# Side-chain changes in a nanobody against the Copine-A C2 domain

An isoleucine on one strand of the target sits amid a cluster of the binder's aromatic and aliphatic side chains, with lysines close by. The target is the C2 domain of Copine-A from Dictyostelium discoideum, and the binder is a nanobody. Every structure and every change in binding described here is computed, not measured.

Target sequence: KSGKHAGSMTVIAEEIKNTLQTIKFNLIGKKFDKKDLFGAGCDPYLIISRKVPSTNTFVKIYESQVQKGTLNPVFSGIEMKLEELCGGDMQREIKFEFYDWDRIGKHDYIGEFHTNAQELLQPNQAFNVIN

Starting nanobody: EVQLVESGGGVVQPGGSLRLSCAASGFTFSDYDMYWYRQAAGIERELIASIDDDGDTSYVDSVKGRFTISRDNSENTMYLQMNSLRAEDTGLYYCAALRFDDPAMIFVNFELYWGQGTLVTVSS

Predicted starting complex, target first:
């Protein structure tokens, strides 16, 4: 009779400080529509999504109001629980997508960037919006 | 050293007008996007108007049609013409500056260069 025991696995439950913490952040952008320099034609809005590692897909967690008539949007007062943003994982991939709202038909994709909660909580973070 | 100095604030009756100025130094003014913020007592600063390096403007709904932002790059000065003033326009007005290195950039949790503010009081 051979017993093959790998020993007990100790799961260290990390004390999650700030799991109920609410975060607030603001975004300011510039020149979102490269083809059209007339601001009255661009109506940007923002969708924020969190990656689900088990499926390698994104789930939407926030959608902004439309900023009518601007190439230089300001998204103020975005507020959510840190757990909603990252699911307890400060390295969780988070996608910020920007669209040009269209009253008729499909909304035009402007671009996106990816980040994580650890990076977002640092001051003065700048991202290129990639199409 | 970056400096922004607001002026032109004062006391005015409802329906009146004021013109604010923001004099800038210590940076290449024409490369910067410029902003006016205001702060009423007990409230966070709020963006009310912006003008980018190309002169494109944006306004919050509460000031559209009453306020006009402009810039004069030869004088390194931004202006805010405020017409049809209301009591709710009372507050401390700040100019702010931000430089984008490339188009299609987003700043998150940004720190702007700020002036010291100029007080606008609208009262009868």
């Amino acid at each position: 009779k051979s017993g093959k025991h790998a020993g007990s696995m100790t799961v260290i439950a990390e004390e999650i400080k700030n799991t109920l913490q609410t975060i607030k952040f603001n975004l300011i952008g510039k020149k979102f529509d490269k083809k059209d320099l007339f601001g009255a034609g661009c109506d940007p809005y923002l969708i924020i999504s969190r990656k689900v590692p088990s499926t390698n897909t994104f789930v939407k967690i926030y959608e902004s109001q439309v900023q009518k008539g601007t190439l230089n949007p300001v998204f103020s007062g975005i507020e959510m629980k840190l757990e909603e943003l990252c699911g307890g994982d400060m390295q969780r991939e988070i996608k910020f997508e920007f669209y040009d709202w269209d009253r008729i038909g499909k909304h035009d994709y402007i671009g996106e960037f990816h980040t994580n909660a650890q990076e977002l909580l640092q001051p003065n973070q700048a991202f290129n919006v990639i199409n | 050293e970056v400096q922004l100095v607001e002026s032109g604030g004062g006391v005015v009756q409802p329906g009146g007008s004021l013109r604010l100025s923001c004099a800038a130094s210590g940076f290449t003014f024409s490369d910067y996007d410029m902003y006016w913020y205001r702060q009423a007592a007990g409230i966070e600063r709020e963006l009310i108007a912006s003008i980018d390096d190309d002169g494109d403007t944006s306004y919050v709904d509460s000031v559209k049609g009453r306020f006009t932002i402009s810039r004069d790059n030869s004088e390194n000065t931004m202006y805010l013409q405020m017409n049809s003033l209301r009591a709710e326009d009372t507050g401390l007005y700040y100019c702010a500056a931000l430089r984008f290195d490339d188009p299609a950039m987003i700043f998150v949790n940004f720190e702007l260069y700020w002036g010291q503010g100029t007080l606008v009081t609208v009262s009868s």

Numbering runs sequentially along each chain, and residues are the binder's unless marked as the target's. The isoleucine is target I28, initially touched by Y35, L98, F100, F107 and F110. CDR3 makes backbone hydrogen bonds with target strands, while aspartates in CDR1 and CDR2 pair with target K30 and K31. Each trial mutates the running best, which at first is the starting nanobody.

## Trial 1: M105A

M105 in CDR3 makes a backbone hydrogen bond with target K30. With M105A in place, the binder is predicted to outperform the running best, and the mutation is kept. Alanine retains that bond, adds another to target F127 and rests against target V129. Elsewhere, S58 gains a hydrogen bond to target T70. Methionine has no steady side-chain contact to lose in this setting, so the benefit may come from a better-seated backbone.

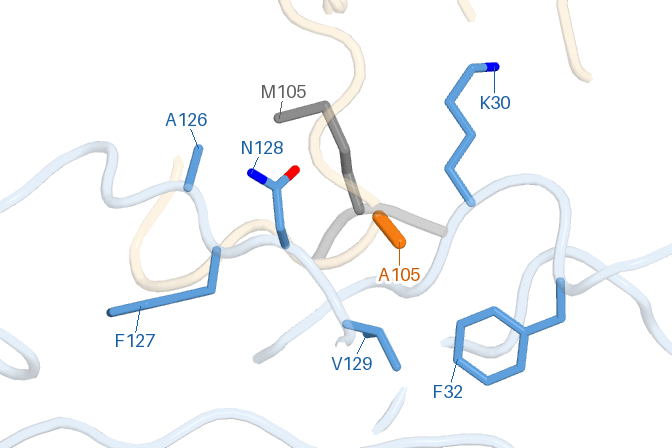
M105A is shown with the old side chain in gray, the new one in orange and target residues, including K30, F127 and V129, in blue. Only one of the repeated predictions is pictured each time, with dashes for its possible hydrogen bonds; a bond that most other predictions lack is treated as absent in the text.

## Trial 2: N109V/F110Q

In CDR3, N109 hydrogen-bonds to the backbone of target N26, L120, Q122 and N124, while F110 lies against target N26, L27 and I28. N109V/F110Q probably impairs binding severely, according to the prediction, and is dropped. No reliable pose emerges. Valine cannot make side-chain hydrogen bonds and glutamine lacks the aromatic surface, so either could be responsible.

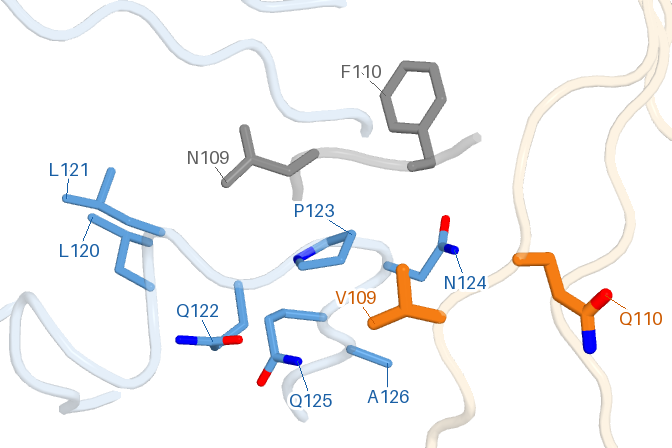
N109V/F110Q is laid onto the earlier pose beside target residues L120 through A126.

## Trial 3: P103D

P103 in CDR3 only grazes target N128. Modeling suggests that, upon P103D, the binder loses affinity for the target, so proline stays. Aspartate makes the same marginal contact, but F110 loses its packing against target N26, L27 and I28. Replacing the rigid proline may shift the loop in this particular background.

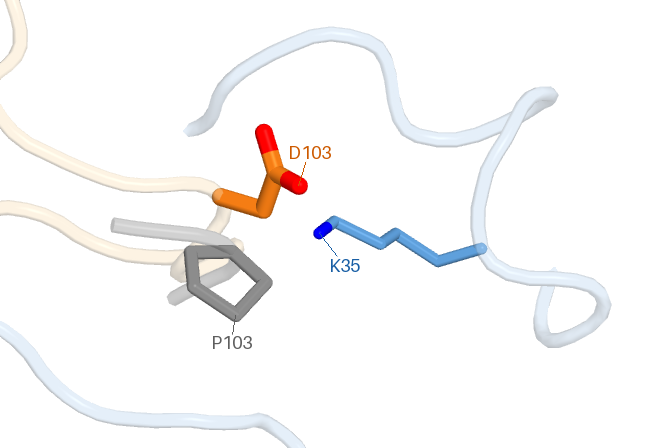
P103D is shown with target K35.

## Trial 4: Y35S

Y35 in CDR1 leans on target I28. With Y35S in place, the binder is predicted to underperform the running best by a wide margin, and tyrosine is retained. The variant cannot be placed on the target with confidence. Serine is probably too short to cover the isoleucine or support neighboring binder side chains as the ring could.

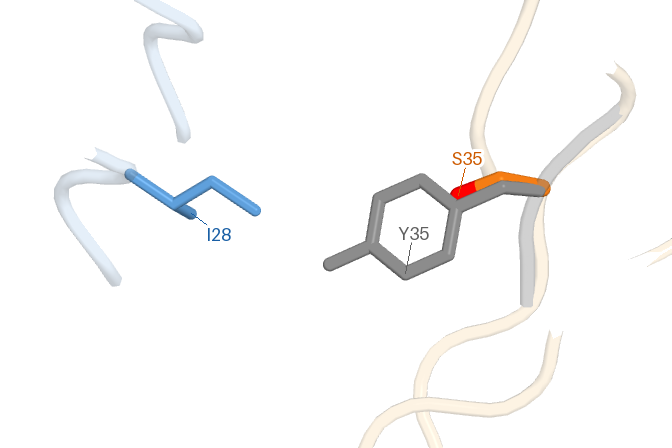
Y35S is laid onto the earlier pose beside target I28.

## Trial 5: I106V

I106 in CDR3 reaches into a hydrophobic pocket formed by target L27, F32, F98, F113 and V129. I106V is expected to improve binding and is carried forward. Valine touches the same residues and keeps the backbone bond to target F127, while F110 moves from the target's N26–I28 stretch to its N124. The pocket may hold a branched side chain more comfortably when it is one carbon smaller.

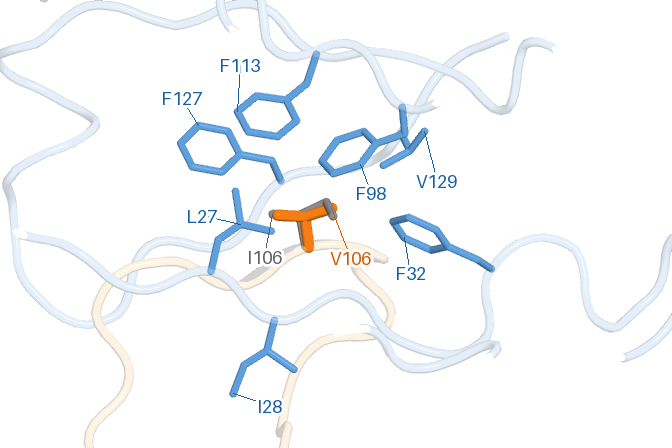
I106V is shown among target L27, F32, F98, F113 and V129.

## Trial 6: P103D/A105M

P103 still brushes target N128, and A105 touches target V129 while bonding to the backbone of target K30 and F127. Modeling suggests that, upon P103D/A105M, the binder gains affinity, so both mutations are kept.

Aspartate adds no contact, but methionine now reaches target F32 and L37 as well as V129, packing it lacked at the start. This may explain the gain, although neither mutation is tested alone in this background. Both residues fared worse earlier, alongside I106, which suggests that their value depends on their neighbors.

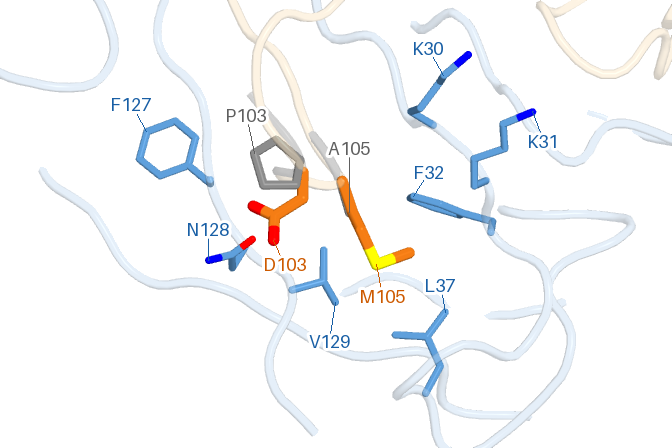
P103D/A105M is shown with target K30, F32, L37, N128 and V129.

## Trial 7: A104N

A104 in CDR3 nestles against target A126 and F127. With A104N in place, the binder is predicted to fall far below the running best, so alanine stays. Asparagine instead bonds to the backbone of target K30, K31, D33 and V129. Meanwhile, M105 leaves target F32 and L37, and D52 loses its salt bridge to target K31. The larger residue seems to displace the loop, at a cost the new hydrogen bonds do not repay.

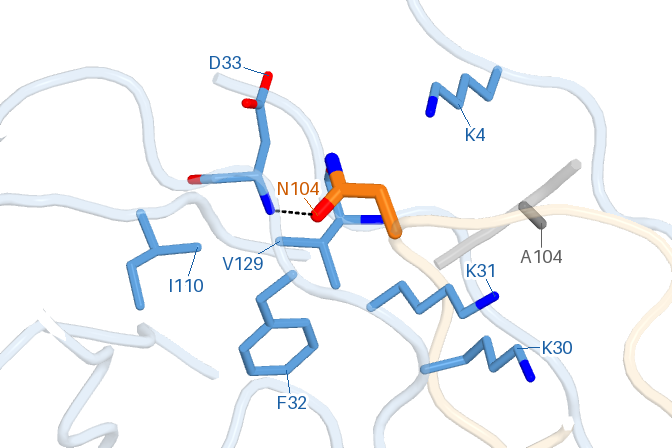
A104N is shown with the old binder laid onto the new pose, near target K30, K31, D33 and V129.

## Trial 8: D33P

The binder's D33, in CDR1, lies against target K30 and forms a salt bridge with it. D33P is expected to impair binding greatly and is dropped. Proline makes no lasting target contact, and D53 and F100 also lose their hold on target K30. Removing the charge and constraining the backbone probably unsettle the whole group around this lysine.

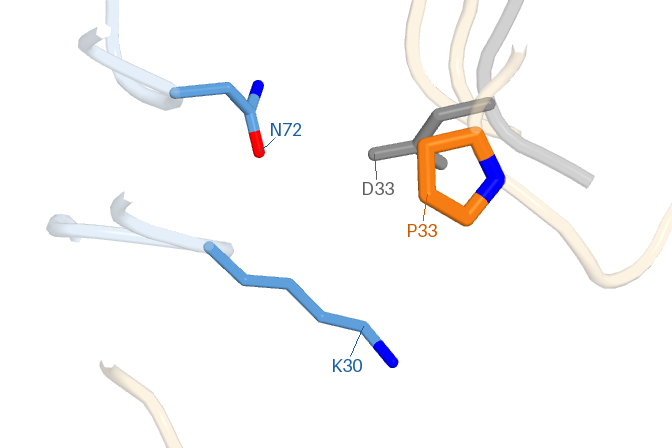
D33P is shown with target K30 and N72.

## Trial 9: M105W

The M105 side chain lies across target F32, L37 and V129. Modeling suggests that, upon M105W, the binder loses affinity, and methionine remains. Tryptophan preserves the backbone bonds and touches target F32, N128 and V129, but misses target L37. A broad, rigid ring may follow this surface less well than a flexible chain.

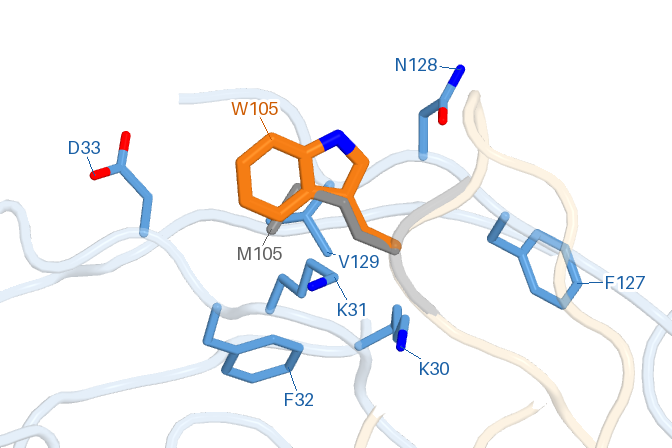
M105W is shown with target F32, F127, N128 and V129.

## Trial 10: M105L

Leucine now replaces the same methionine, which spans target F32, L37 and V129. With M105L in place, the binder is predicted to underperform the running best, which stands. The backbone bonds survive, but the side chain reaches only target V129. Leucine is similarly hydrophobic, so its shorter, forked shape is the likely drawback here.

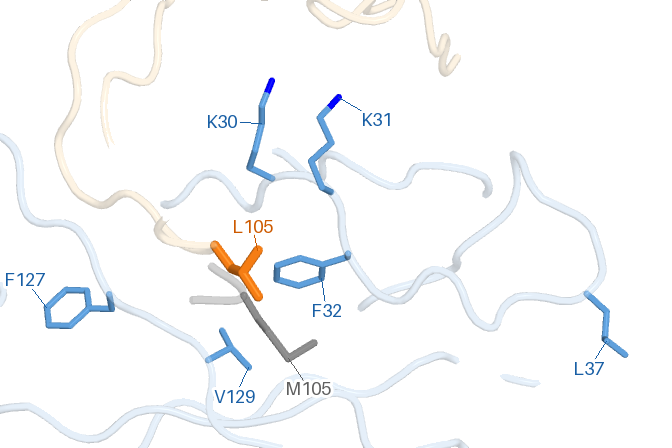
M105L is shown with target F32, L37 and V129.

## Trial 11: T57N

T57 in CDR2 has only a glancing contact with target G69. T57N probably makes no difference to predicted binding and is not adopted. Asparagine finds no steady partner, and contacts elsewhere are both gained and lost. A position this peripheral plausibly accepts either small polar residue.

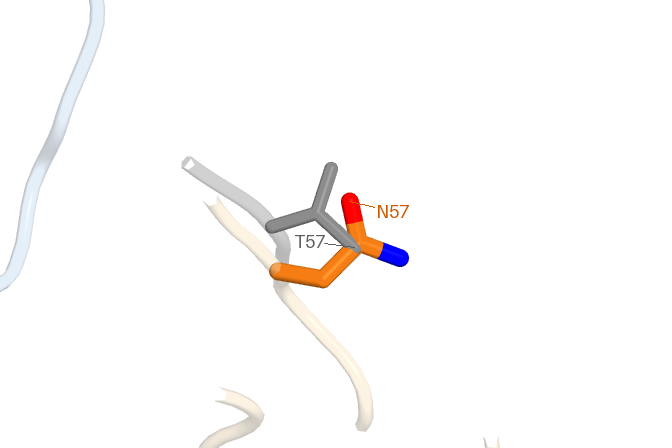
T57N is shown with no target residue close enough to draw.

## Trial 12: D54G

D54 in CDR2 forms a salt bridge with target K31. Modeling suggests that D54G costs the binder affinity, so aspartate is retained. Glycine scarcely reaches the lysine, and farther away N109 loses hydrogen bonds to target N26 and Q122. The missing charge pair is the simplest explanation, though a more flexible loop may contribute.

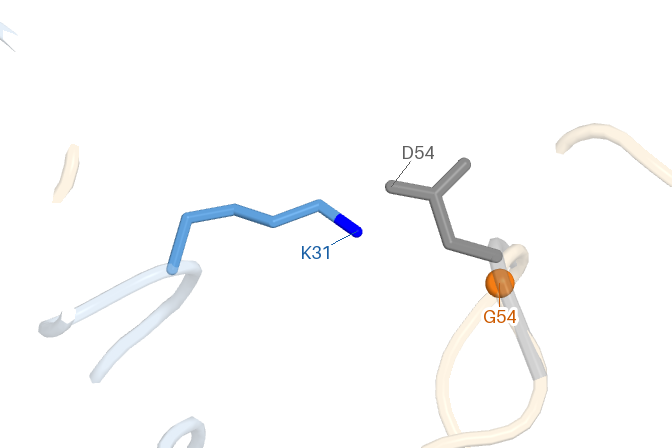
D54G is shown with target K31.

## Trial 13: V106L

V106 occupies the pocket lined by target L27, F32, F98 and F113. With V106L in place, the binder is predicted to trail far behind the running best, and valine stays. Leucine remains in the pocket but trades contact with target F32 for target F127. Valine and isoleucine both branch next to the backbone, which suits an extended strand, whereas leucine carries its bulk farther out and probably fits poorly.

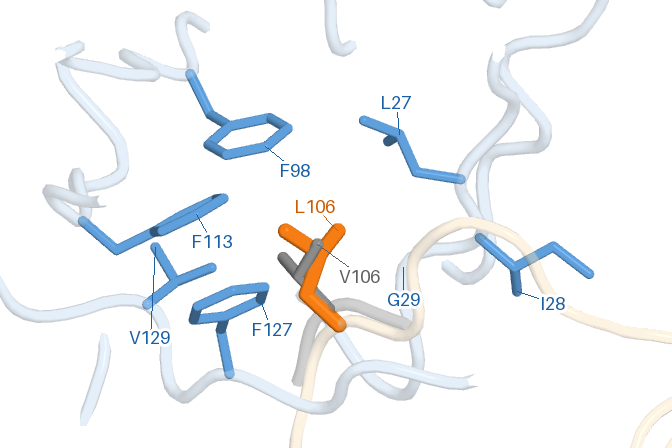
V106L is shown among target L27, F98, F113 and F127.

## Trial 14: L98M/M105W

L98 in CDR3 now only skims target I28, while M105 covers target F32, L37 and V129. L98M/M105W is expected to impair binding, and neither mutation is kept. M98 has no stable target contact, and W105 touches target K35, N128 and V129 but misses target F32 and L37. Tryptophan alone was already unfavorable, so it may account for the result, leaving the effect of L98M unclear.

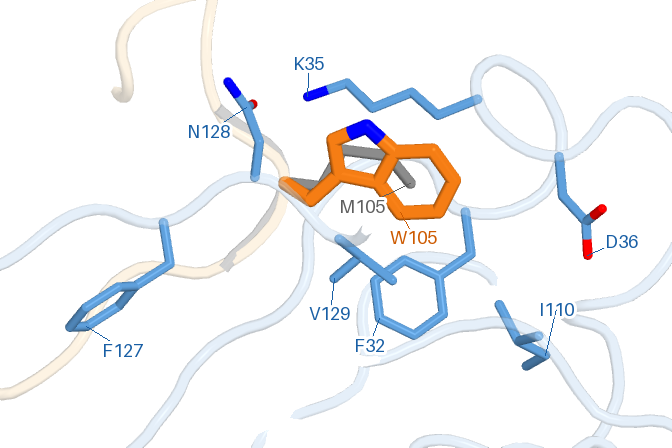
M105W is shown with target F32, K35, N128 and V129.

## Trial 15: V108D

V108 in CDR3 sits among target F25, L27, L120 and F127, with backbone bonds to target N124 and Q125. Modeling suggests that, upon V108D, the binder loses a great deal of affinity, and the mutation is dropped. No dependable pose is found. Burying a carboxylate among these nonpolar side chains would probably strip away its water without supplying a partner charge.

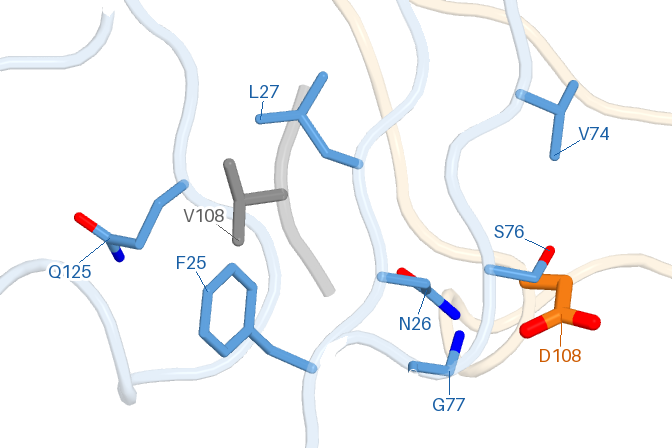
V108D is laid onto the earlier pose near target F25, N26, L27 and Q125.

## Trial 16: F107Y

F107 in CDR3 bonds through its backbone to target I28 and rests its ring against target K30 and A126. With F107Y in place, the binder is predicted to match the running best, so phenylalanine remains. Tyrosine makes the same contacts, with mixed changes elsewhere. The shared ring and backbone appear to do the work, and the hydroxyl adds little.

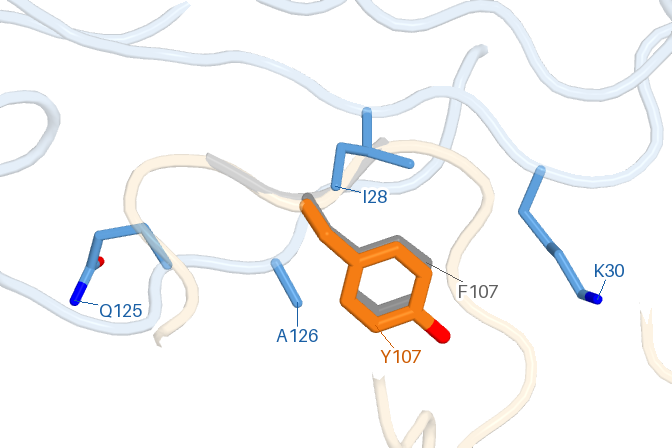
F107Y is shown with target I28, K30, Q125 and A126.

## Trial 17: D56L/V108L/L112Y

D56 in CDR2 hardly reaches target N72, and L112 in CDR3 just brushes target I28. V108 is surrounded by target F25, L27, L120 and F127. D56L/V108L/L112Y probably improves binding, according to the prediction, and all three mutations are carried forward.

L56 now lies against target L71, Y112 meets target I28, and L108 keeps valine's partners and backbone bonds. Framework K64 gains a hydrogen bond to the backbone of target K68, while D53 loses its salt bridge to target K31. Covering more nonpolar surface is a plausible reason for the gain, but no single mutation can be credited.

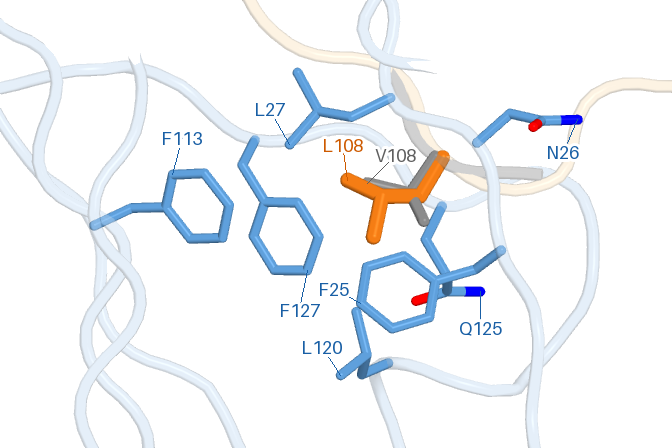
V108L is shown among target F25, L27, L120 and F127.

## Trial 18: D54N/Y59F/L108E

D54 pairs with target K31, Y59 in CDR2 lightly touches target K68, and L108 sits among target F25, L27, L120 and F127. Modeling suggests that, upon D54N/Y59F/L108E, affinity falls sharply, so the running best stands. The variant has no trustworthy pose. A buried charge at position 108 is the likeliest cause, given V108D, but D54N also removes a charge facing a lysine, and the three effects cannot be separated.

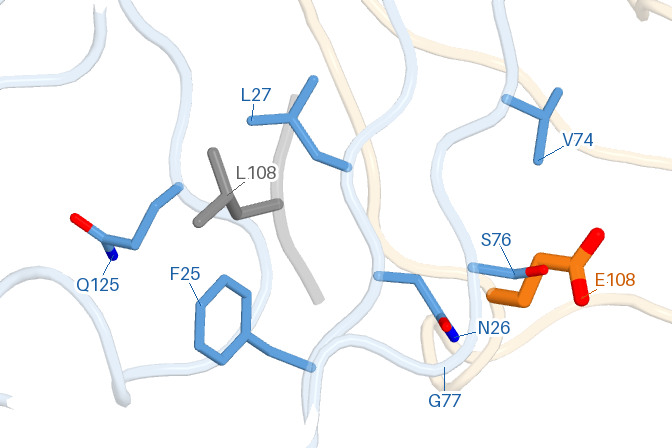
L108E is laid onto the earlier pose near target F25, N26, L27 and Q125.

## The final design

The best design overall comes from trial 17 and is predicted to bind far better than the starting nanobody. It carries D56L/P103D/I106V/V108L/L112Y, with position 105 back at its original methionine.

Final nanobody: EVQLVESGGGVVQPGGSLRLSCAASGFTFSDYDMYWYRQAAGIERELIASIDDDGLTSYVDSVKGRFTISRDNSENTMYLQMNSLRAEDTGLYYCAALRFDDDAMVFLNFEYYWGQGTLVTVSS

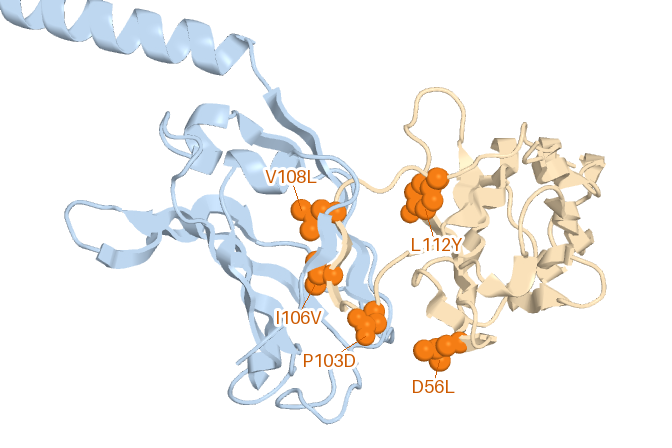
The whole final complex is shown with the target in pale blue, the binder in pale orange and the side chains that differ from the start as orange spheres.

## What this target wants from a binder

The predictions favor an extended CDR3 whose residues 105 to 109 make backbone hydrogen bonds with the target's N26–K30 and N124–F127 stretches. Valine is the preferred fit at 106, beside target F98 and F113. Position 108 calls for an aliphatic residue, leucine in the best design, against target F25 and L120. Alongside D103 and V106, flexible methionine is favored at 105, where it reaches target F32 and L37. Position 104 does better small, 107 accepts phenylalanine or tyrosine, and the N109 and F110 pair is best preserved.

Around this core, the predictions favor aspartates at 33 and 54 facing target K30 and K31, accompanied by D52 and D53. They also favor tyrosine over serine at 35, although its contact with target I28 is absent from the final model. L56 and Y112, favored as a group with L108, add packing against target L71 and I28.

The changes to avoid, on these predictions, are negative charge at 108, leucine at 106, asparagine at 104, leucine or tryptophan at 105, and removal of the acidic side chains that meet the target's lysines.